The target is the carboxypeptidase regulatory-like domain protein of Bacteriovorax sp. DB6_IX.

Target sequence: MFIALFTTSLLAAPIKGKLYAETKCLKEDTGQLFIAAKSKLIYQIELPPRGSFQVDLPAGEYRVSYIMKNGCSANQTITHKNKAQSMGLKVRK

Starting nanobody, numbered sequentially: QVQLVESGGGLVQAGGSLRLSCAASGFTGVIIWMAWYRQAPGKEREWVAAITAVGGLTKYADSVKGRFTISRDNAKNTVYLQMNSLKPEDTAVYYCYVISDAEYWGQGTQVTVSA

Structure prediction before any mutation:
Amino acid sequence: MFIALFTTSLLAAPIKGKLYAETKCLKEDTGQLFIAAKSKLIYQIELPPRGSFQVDLPAGEYRVSYIMKNGCSANQTITHKNKAQSMGLKVRK
Amino acid sequence: QVQLVESGGGLVQAGGSLRLSCAASGFTGVIIWMAWYRQAPGKEREWVAAITAVGGLTKYADSVKGRFTISRDNAKNTVYLQMNSLKPEDTAVYYCYVISDAEYWGQGTQVTVSA
């Protein structure tokens, strides 16, 4: 049986994320969250430093990056499978 | 191969100015944001300024606001730090930092501000 393998779509699955910021980072209200594949910026989302996000993405490797006006930041590379995934980002100076 | 090459450091008297440059090359991933960090002897590396690749949004540490300006030349993949009204406390090795498919650091350029 060979037929359906050519039509297997890369189904998007949710990534749910939570930002965990040090108290010193709370002096600013928001920052910018970026989610990128190797060659392409996919999402840019304004979030508070202890905010949450949910995005739907196909399986692949992604860079999740966050930066605030006060220089507090977080960076993480994740491997996303074709199923729901949770992640946390520790935001610090 | 990814390379970050800083230049423009040197010795300057207090009140003077310097312009640092960081030429980025060899990236196969999208650049997300770029920044300058600095490290003085015996101190932790500290963030100085950042600029986003999309939108050109700039961010500054409180200690340099109003004196330093970060900018980017999109055509050259080069980020700059214009440093005005320099103080002896600005003496440090300044590092270029880029977020793309990974985190990348330059080799650093020495800035020395004499009284």

The structures and binding effects that follow are plausible, but they are computed rather than measured.

## Design 1: Ile99His + Glu103His

In the binder's CDR3, Ile99 and Glu103 both rest against target Asn75. What happens if both become histidine?

Prediction: The design ranks far worse than the start, which remains the incumbent. No reliable binding pose emerges, so contacts cannot explain the loss.

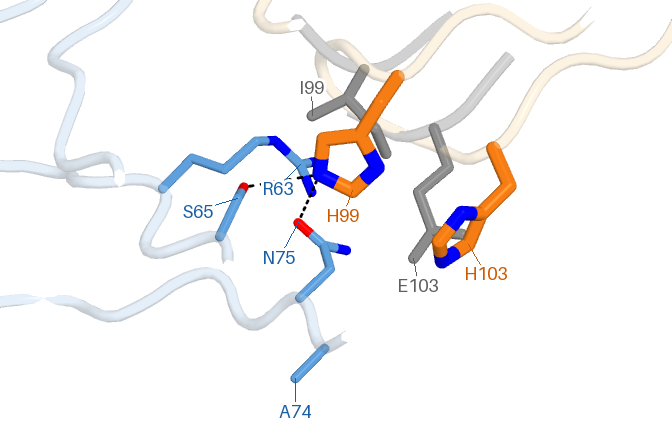
Ile99His + Glu103His near target Arg63, Ser65 and Asn75, with old side chains gray, new ones orange and target residues blue. These views use one predicted model apiece and draw its polar contacts as dashes; the description keeps to bonds found in a majority of the models.

## Design 2: Ser100Met

Binder Ser100, also in CDR3, only grazes target Arg63. How does a longer, hydrophobic methionine fare?

Prediction: The swap is predicted to weaken binding and is dropped. The modelled complex is too uncertain to show why.

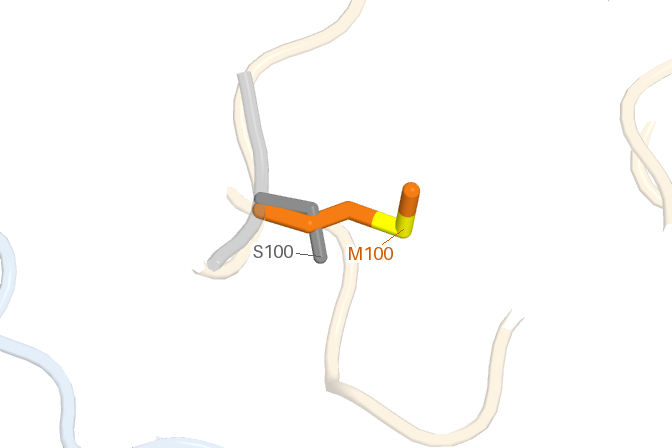
Ser100Met, with no target residue close enough to draw.

## Design 3: Val30His

In CDR1, Val30 lies against target Ser39 and Lys40 and shares a backbone hydrogen bond with Lys38. What does histidine do here?

Prediction: It ranks far worse, with no dependable pose. A polar ring may fit poorly where a small aliphatic group sits.

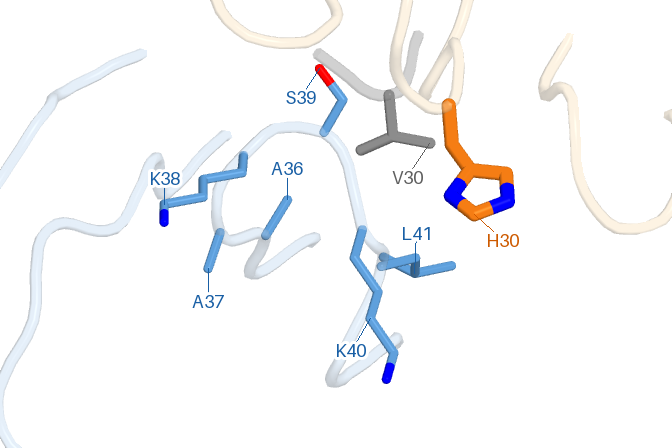
Val30His beside target Ala36 through Leu41.

## Design 4: Val30Tyr + Ala50Met

Binder Val30 still lines target Lys38 to Lys40, while CDR2's Ala50 brushes target Ile67. What if both side chains grow?

Prediction: The pair ranks worse, and the start stays the incumbent. The binder cannot be placed with confidence; added bulk at either position could be responsible.

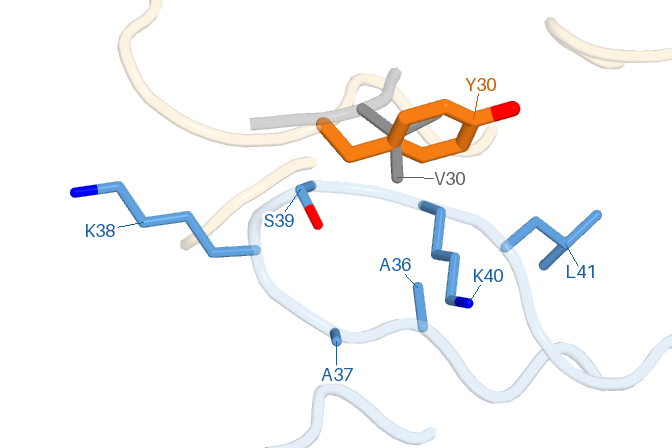
Val30Tyr beside target Ala36 through Leu41.

## Design 5: Ile99Asp

Binder Ile99 presents a hydrocarbon side chain to target Asn75. What follows from putting a negative charge there?

Prediction: This swap is predicted to strengthen binding and gives a new incumbent. Asp99 stays against target Asn75 and adds a salt bridge to Arg63 and a hydrogen bond to Ser65, so a carboxylate probably suits this polar patch. Elsewhere, binder Ile32 reaches target Ser65, while Glu103 and the Asp101 backbone hydrogen-bond to target Asn75 and Thr77, respectively. Binder Trp33 loses touch with target Phe34.

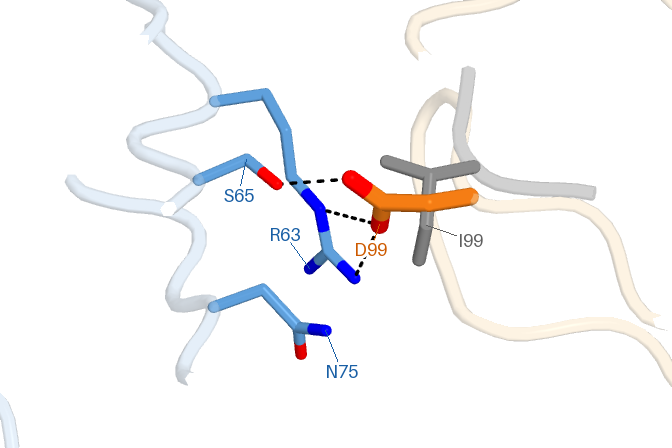
Ile99Asp with target Arg63, Ser65 and Asn75.

## Design 6: Val30Ile + Gly55Asp

Binder Val30 now holds only its backbone bond to target Lys38, and CDR2's Gly55 has no lasting contact. How do isoleucine and aspartate compare?

Prediction: Together they rank better, and both carry forward. Ile30 keeps the bond and leans on target Lys40 and Leu41, while Asp55 hydrogen-bonds to target Gln44. Binder Val54 also meets target Phe34, and Asp99 gains a hydrogen bond to target Asn75. Fuller packing, the new polar contacts or both may explain the gain.

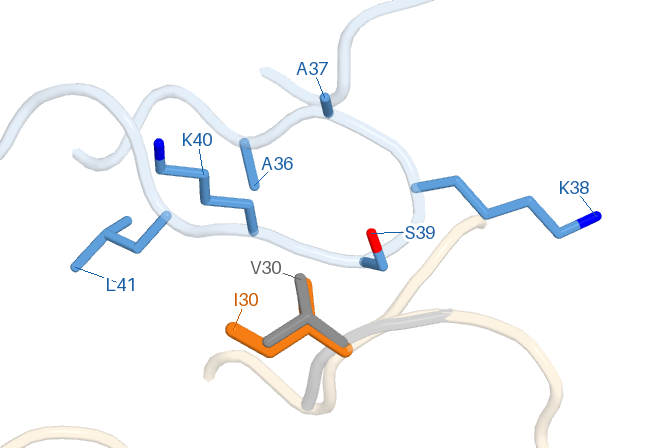
Val30Ile beside target Ala36 through Leu41.

## Design 7: Ile32Val + Ala102Glu

CDR1's Ile32 touches target Phe34, Arg63 and Ser65, and CDR3's Ala102 skims that arginine. What comes of shortening one and making the other acidic?

Prediction: The design ranks worse and is set aside. Val32 retains only target Phe34, and Glu102 forms no salt bridge with target Arg63. Among other shifts, binder Asp99 loses its hydrogen bond to target Asn75. Reduced packing is a plausible cause, though neither swap is tested alone.

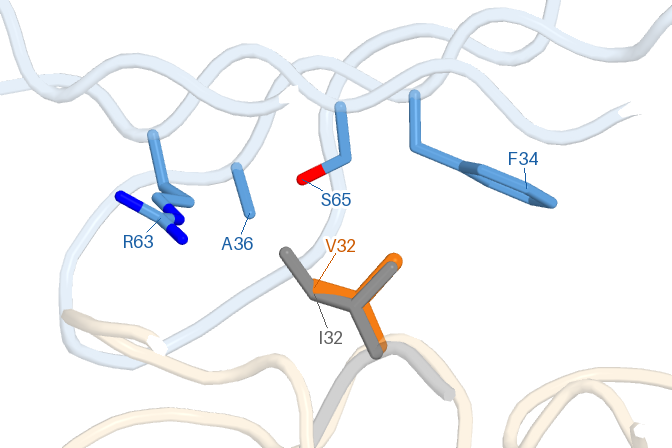
Ile32Val with target Phe34, Ala36, Arg63 and Ser65.

## Design 8: Ile30Gly + Asp101Lys

Binder Ile30 contacts target Lys38, Lys40 and Leu41, and the backbone of CDR3's Asp101 bonds to target Thr77. What if the first loses its side chain and the second reverses its charge?

Prediction: Binding is predicted to weaken greatly, and no trustworthy pose remains. Lost packing could be to blame, as could a positive charge near target Arg63.

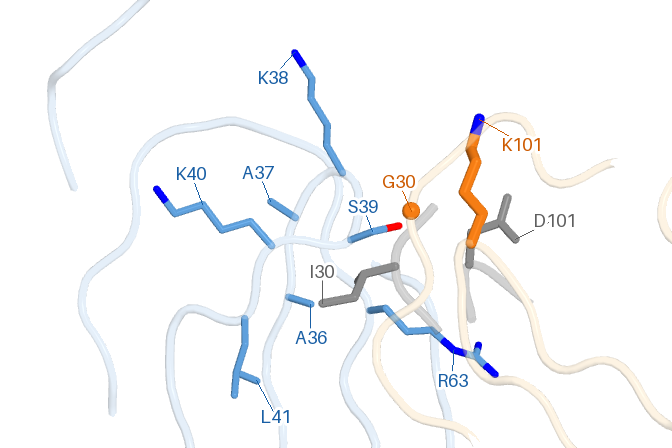
Ile30Gly + Asp101Lys with target Ala36 through Leu41 and Arg63.

## Design 9: Asp55Asn + Glu103His

Binder Asp55 hydrogen-bonds to target Gln44, and Glu103 sits against target Asn75. What is the effect of replacing both acids?

Prediction: The result ranks far worse than the incumbent. His103 hydrogen-bonds to target Arg63 and Asn75, but Asn55 hardly reaches target Gln44, and binder Asp99 loses its hydrogen bond to Asn75. Those losses, or less negative charge facing a basic surface, may outweigh the new bonds.

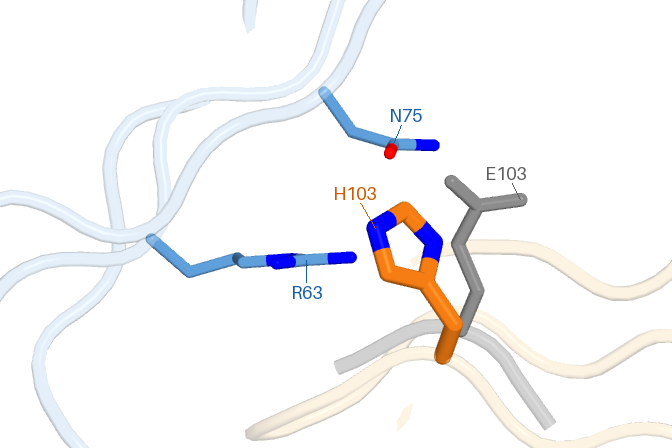
Glu103His with target Arg63 and Asn75.

## Design 10: Tyr97Asn

CDR3's Tyr97 hydrogen-bonds to target Asn75. How does asparagine, another hydrogen-bonding residue, do in its place?

Prediction: The swap is predicted to weaken binding sharply. The pose is uncertain, but asparagine probably lacks the reach and supporting bulk of tyrosine.

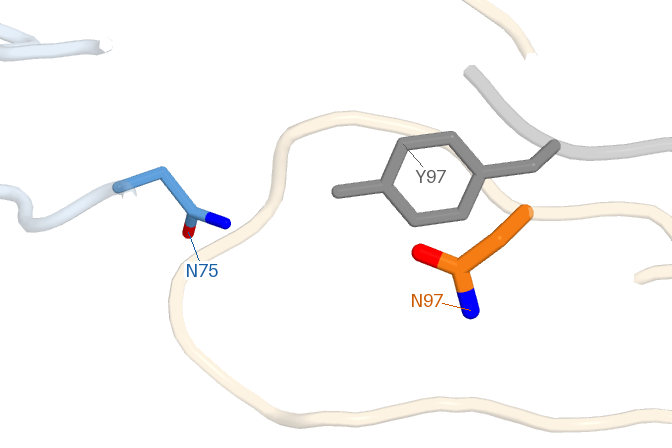
Tyr97Asn with target Asn75.

## Design 11: Gly29Phe + Val54Phe

CDR1's Gly29 scarcely meets target Lys38, while CDR2's Val54 rests on target Phe34 and Leu41. What do two aromatic rings change?

Prediction: This design ranks better and becomes the incumbent. Phe29 spreads across target Ala36, Ala37, Lys38 and Arg63, whereas Phe54 touches only Leu41. Binder Ile30 also picks up target Ala36, and Glu103 a hydrogen bond to target Asn75. The newly covered surface suggests a role for Phe29, although the swaps arrive together.

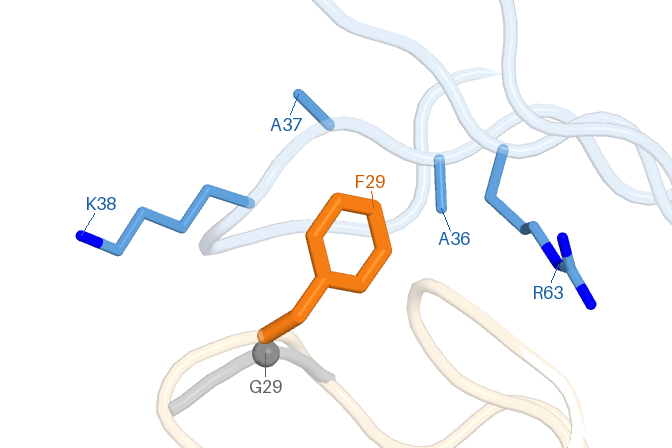
Gly29Phe with target Ala36, Ala37, Lys38 and Arg63.

## Design 12: Phe29Ser + Phe54Gly

Binder Phe29 covers target Ala36 to Lys38 and Arg63, and Phe54 meets target Leu41. How do small residues perform instead?

Prediction: They rank worse, so both rings stay. Ser29 reaches only target Lys38, and Gly54 has no stable partner. This fits a benefit from hydrophobic coverage without separating the two positions.

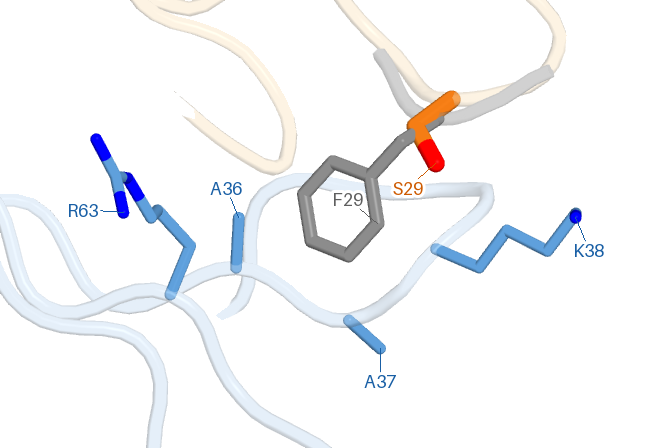
Phe29Ser with target Ala36, Ala37, Lys38 and Arg63.

## Design 13: Ser100Ala

Binder Ser100 now hydrogen-bonds to target Arg63 through its backbone. Does removing its hydroxyl matter?

Prediction: The ranking is about the same, and the incumbent keeps serine. Ala100 makes the same backbone bond, so the hydroxyl seems dispensable, though the earlier methionine result suggests a limit on size.

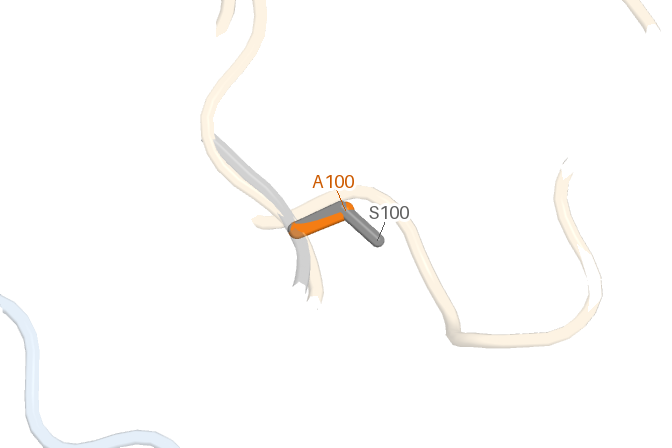
Ser100Ala, with no target residue close enough to draw.

## Design 14: Leu57Asp

CDR2's Leu57 has no persistent contact with the target. What does aspartate do at such a position?

Prediction: It is predicted to strengthen binding and joins the incumbent. Asp57 has no steady partner either, so contacts do not explain the gain. Longer-range attraction to the target's lysines and arginine is one possibility.

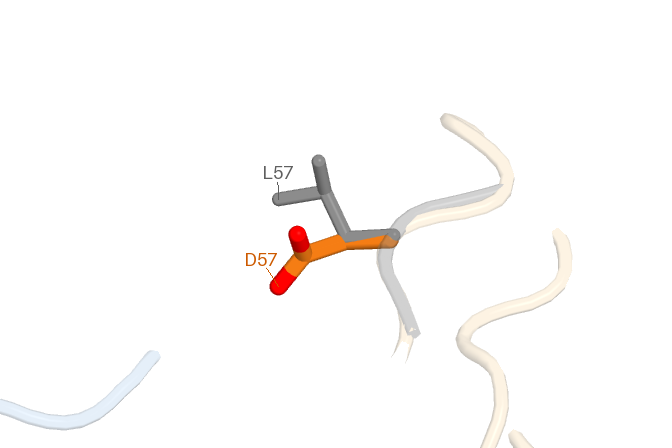
Leu57Asp, with no target residue close enough to draw.

## Design 15: Ala102Gly

Binder Ala102 makes only glancing contact with target Arg63. What happens without its methyl group?

Prediction: Predicted binding is essentially unchanged, and alanine stays. The Gly102 backbone gains a hydrogen bond to target Arg63 as binder Asp101 loses its own, which may be an even trade.

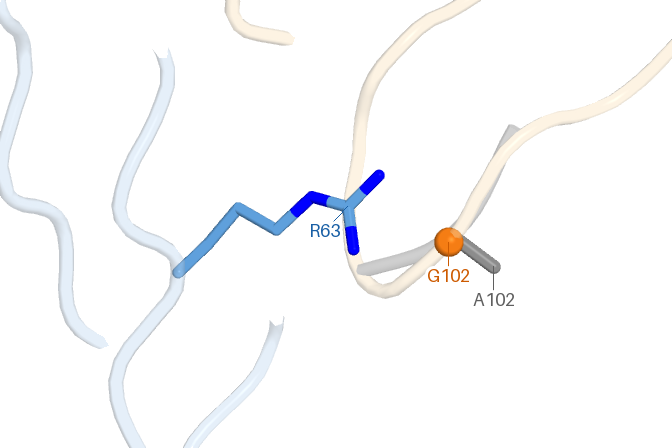
Ala102Gly with target Arg63.

## Design 16: Phe54Met

In the incumbent, Phe54 nestles against target Phe34 and Leu41. How does a flexible methionine compare with the ring?

Prediction: The two rank about level, and phenylalanine remains. Met54 touches only target Leu41, which binder Ile30 now reaches too. An aromatic ring appears optional here.

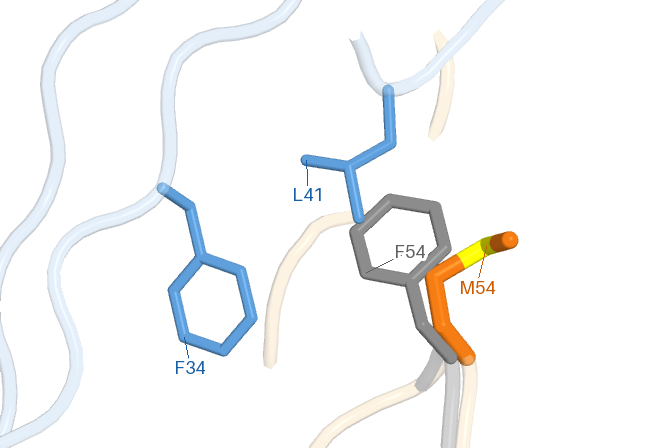
Phe54Met with target Phe34 and Leu41.

## What this target wants

The best design is Design 14, carrying Gly29Phe + Val30Ile + Val54Phe + Gly55Asp + Leu57Asp + Ile99Asp. It ranks far better than the start, and its interface is modelled with confidence.

Final sequence: QVQLVESGGGLVQAGGSLRLSCAASGFTFIIIWMAWYRQAPGKEREWVAAITAFDGDTKYADSVKGRFTISRDNAKNTVYLQMNSLKPEDTAVYYCYVDSDAEYWGQGTQVTVSA

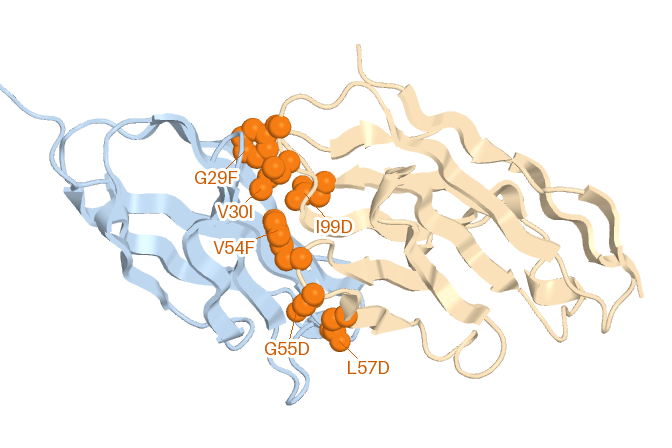
The final complex, with the target pale blue, the binder pale orange and side chains that differ from the start as orange spheres.

Along target Phe34 to Leu41, the predictions favor hydrophobic binder residues: phenylalanine at 29, isoleucine at 30 and 32, and phenylalanine or methionine at 54. Much of this evidence comes from paired swaps.

Facing target Arg63, Ser65 and Asn75, they favor a polar CDR3, with aspartate at 99, tyrosine at 97 and small residues at 100 and 102. Binder Asp101 and Glu103 add hydrogen bonds there. The favored CDR2 is acidic too, with Asp55 reaching target Gln44 and Asp57 helping without steady contact. Binder Trp33, Thr52, Lys59 and framework Trp47 complete the modelled interface, but alternatives to them are untested.

The predictions argue against histidine at 30, methionine at 100 and a short asparagine at 97. Less directly, the paired swaps warn against trimming the hydrophobic side chains or giving up the binder's negative charges.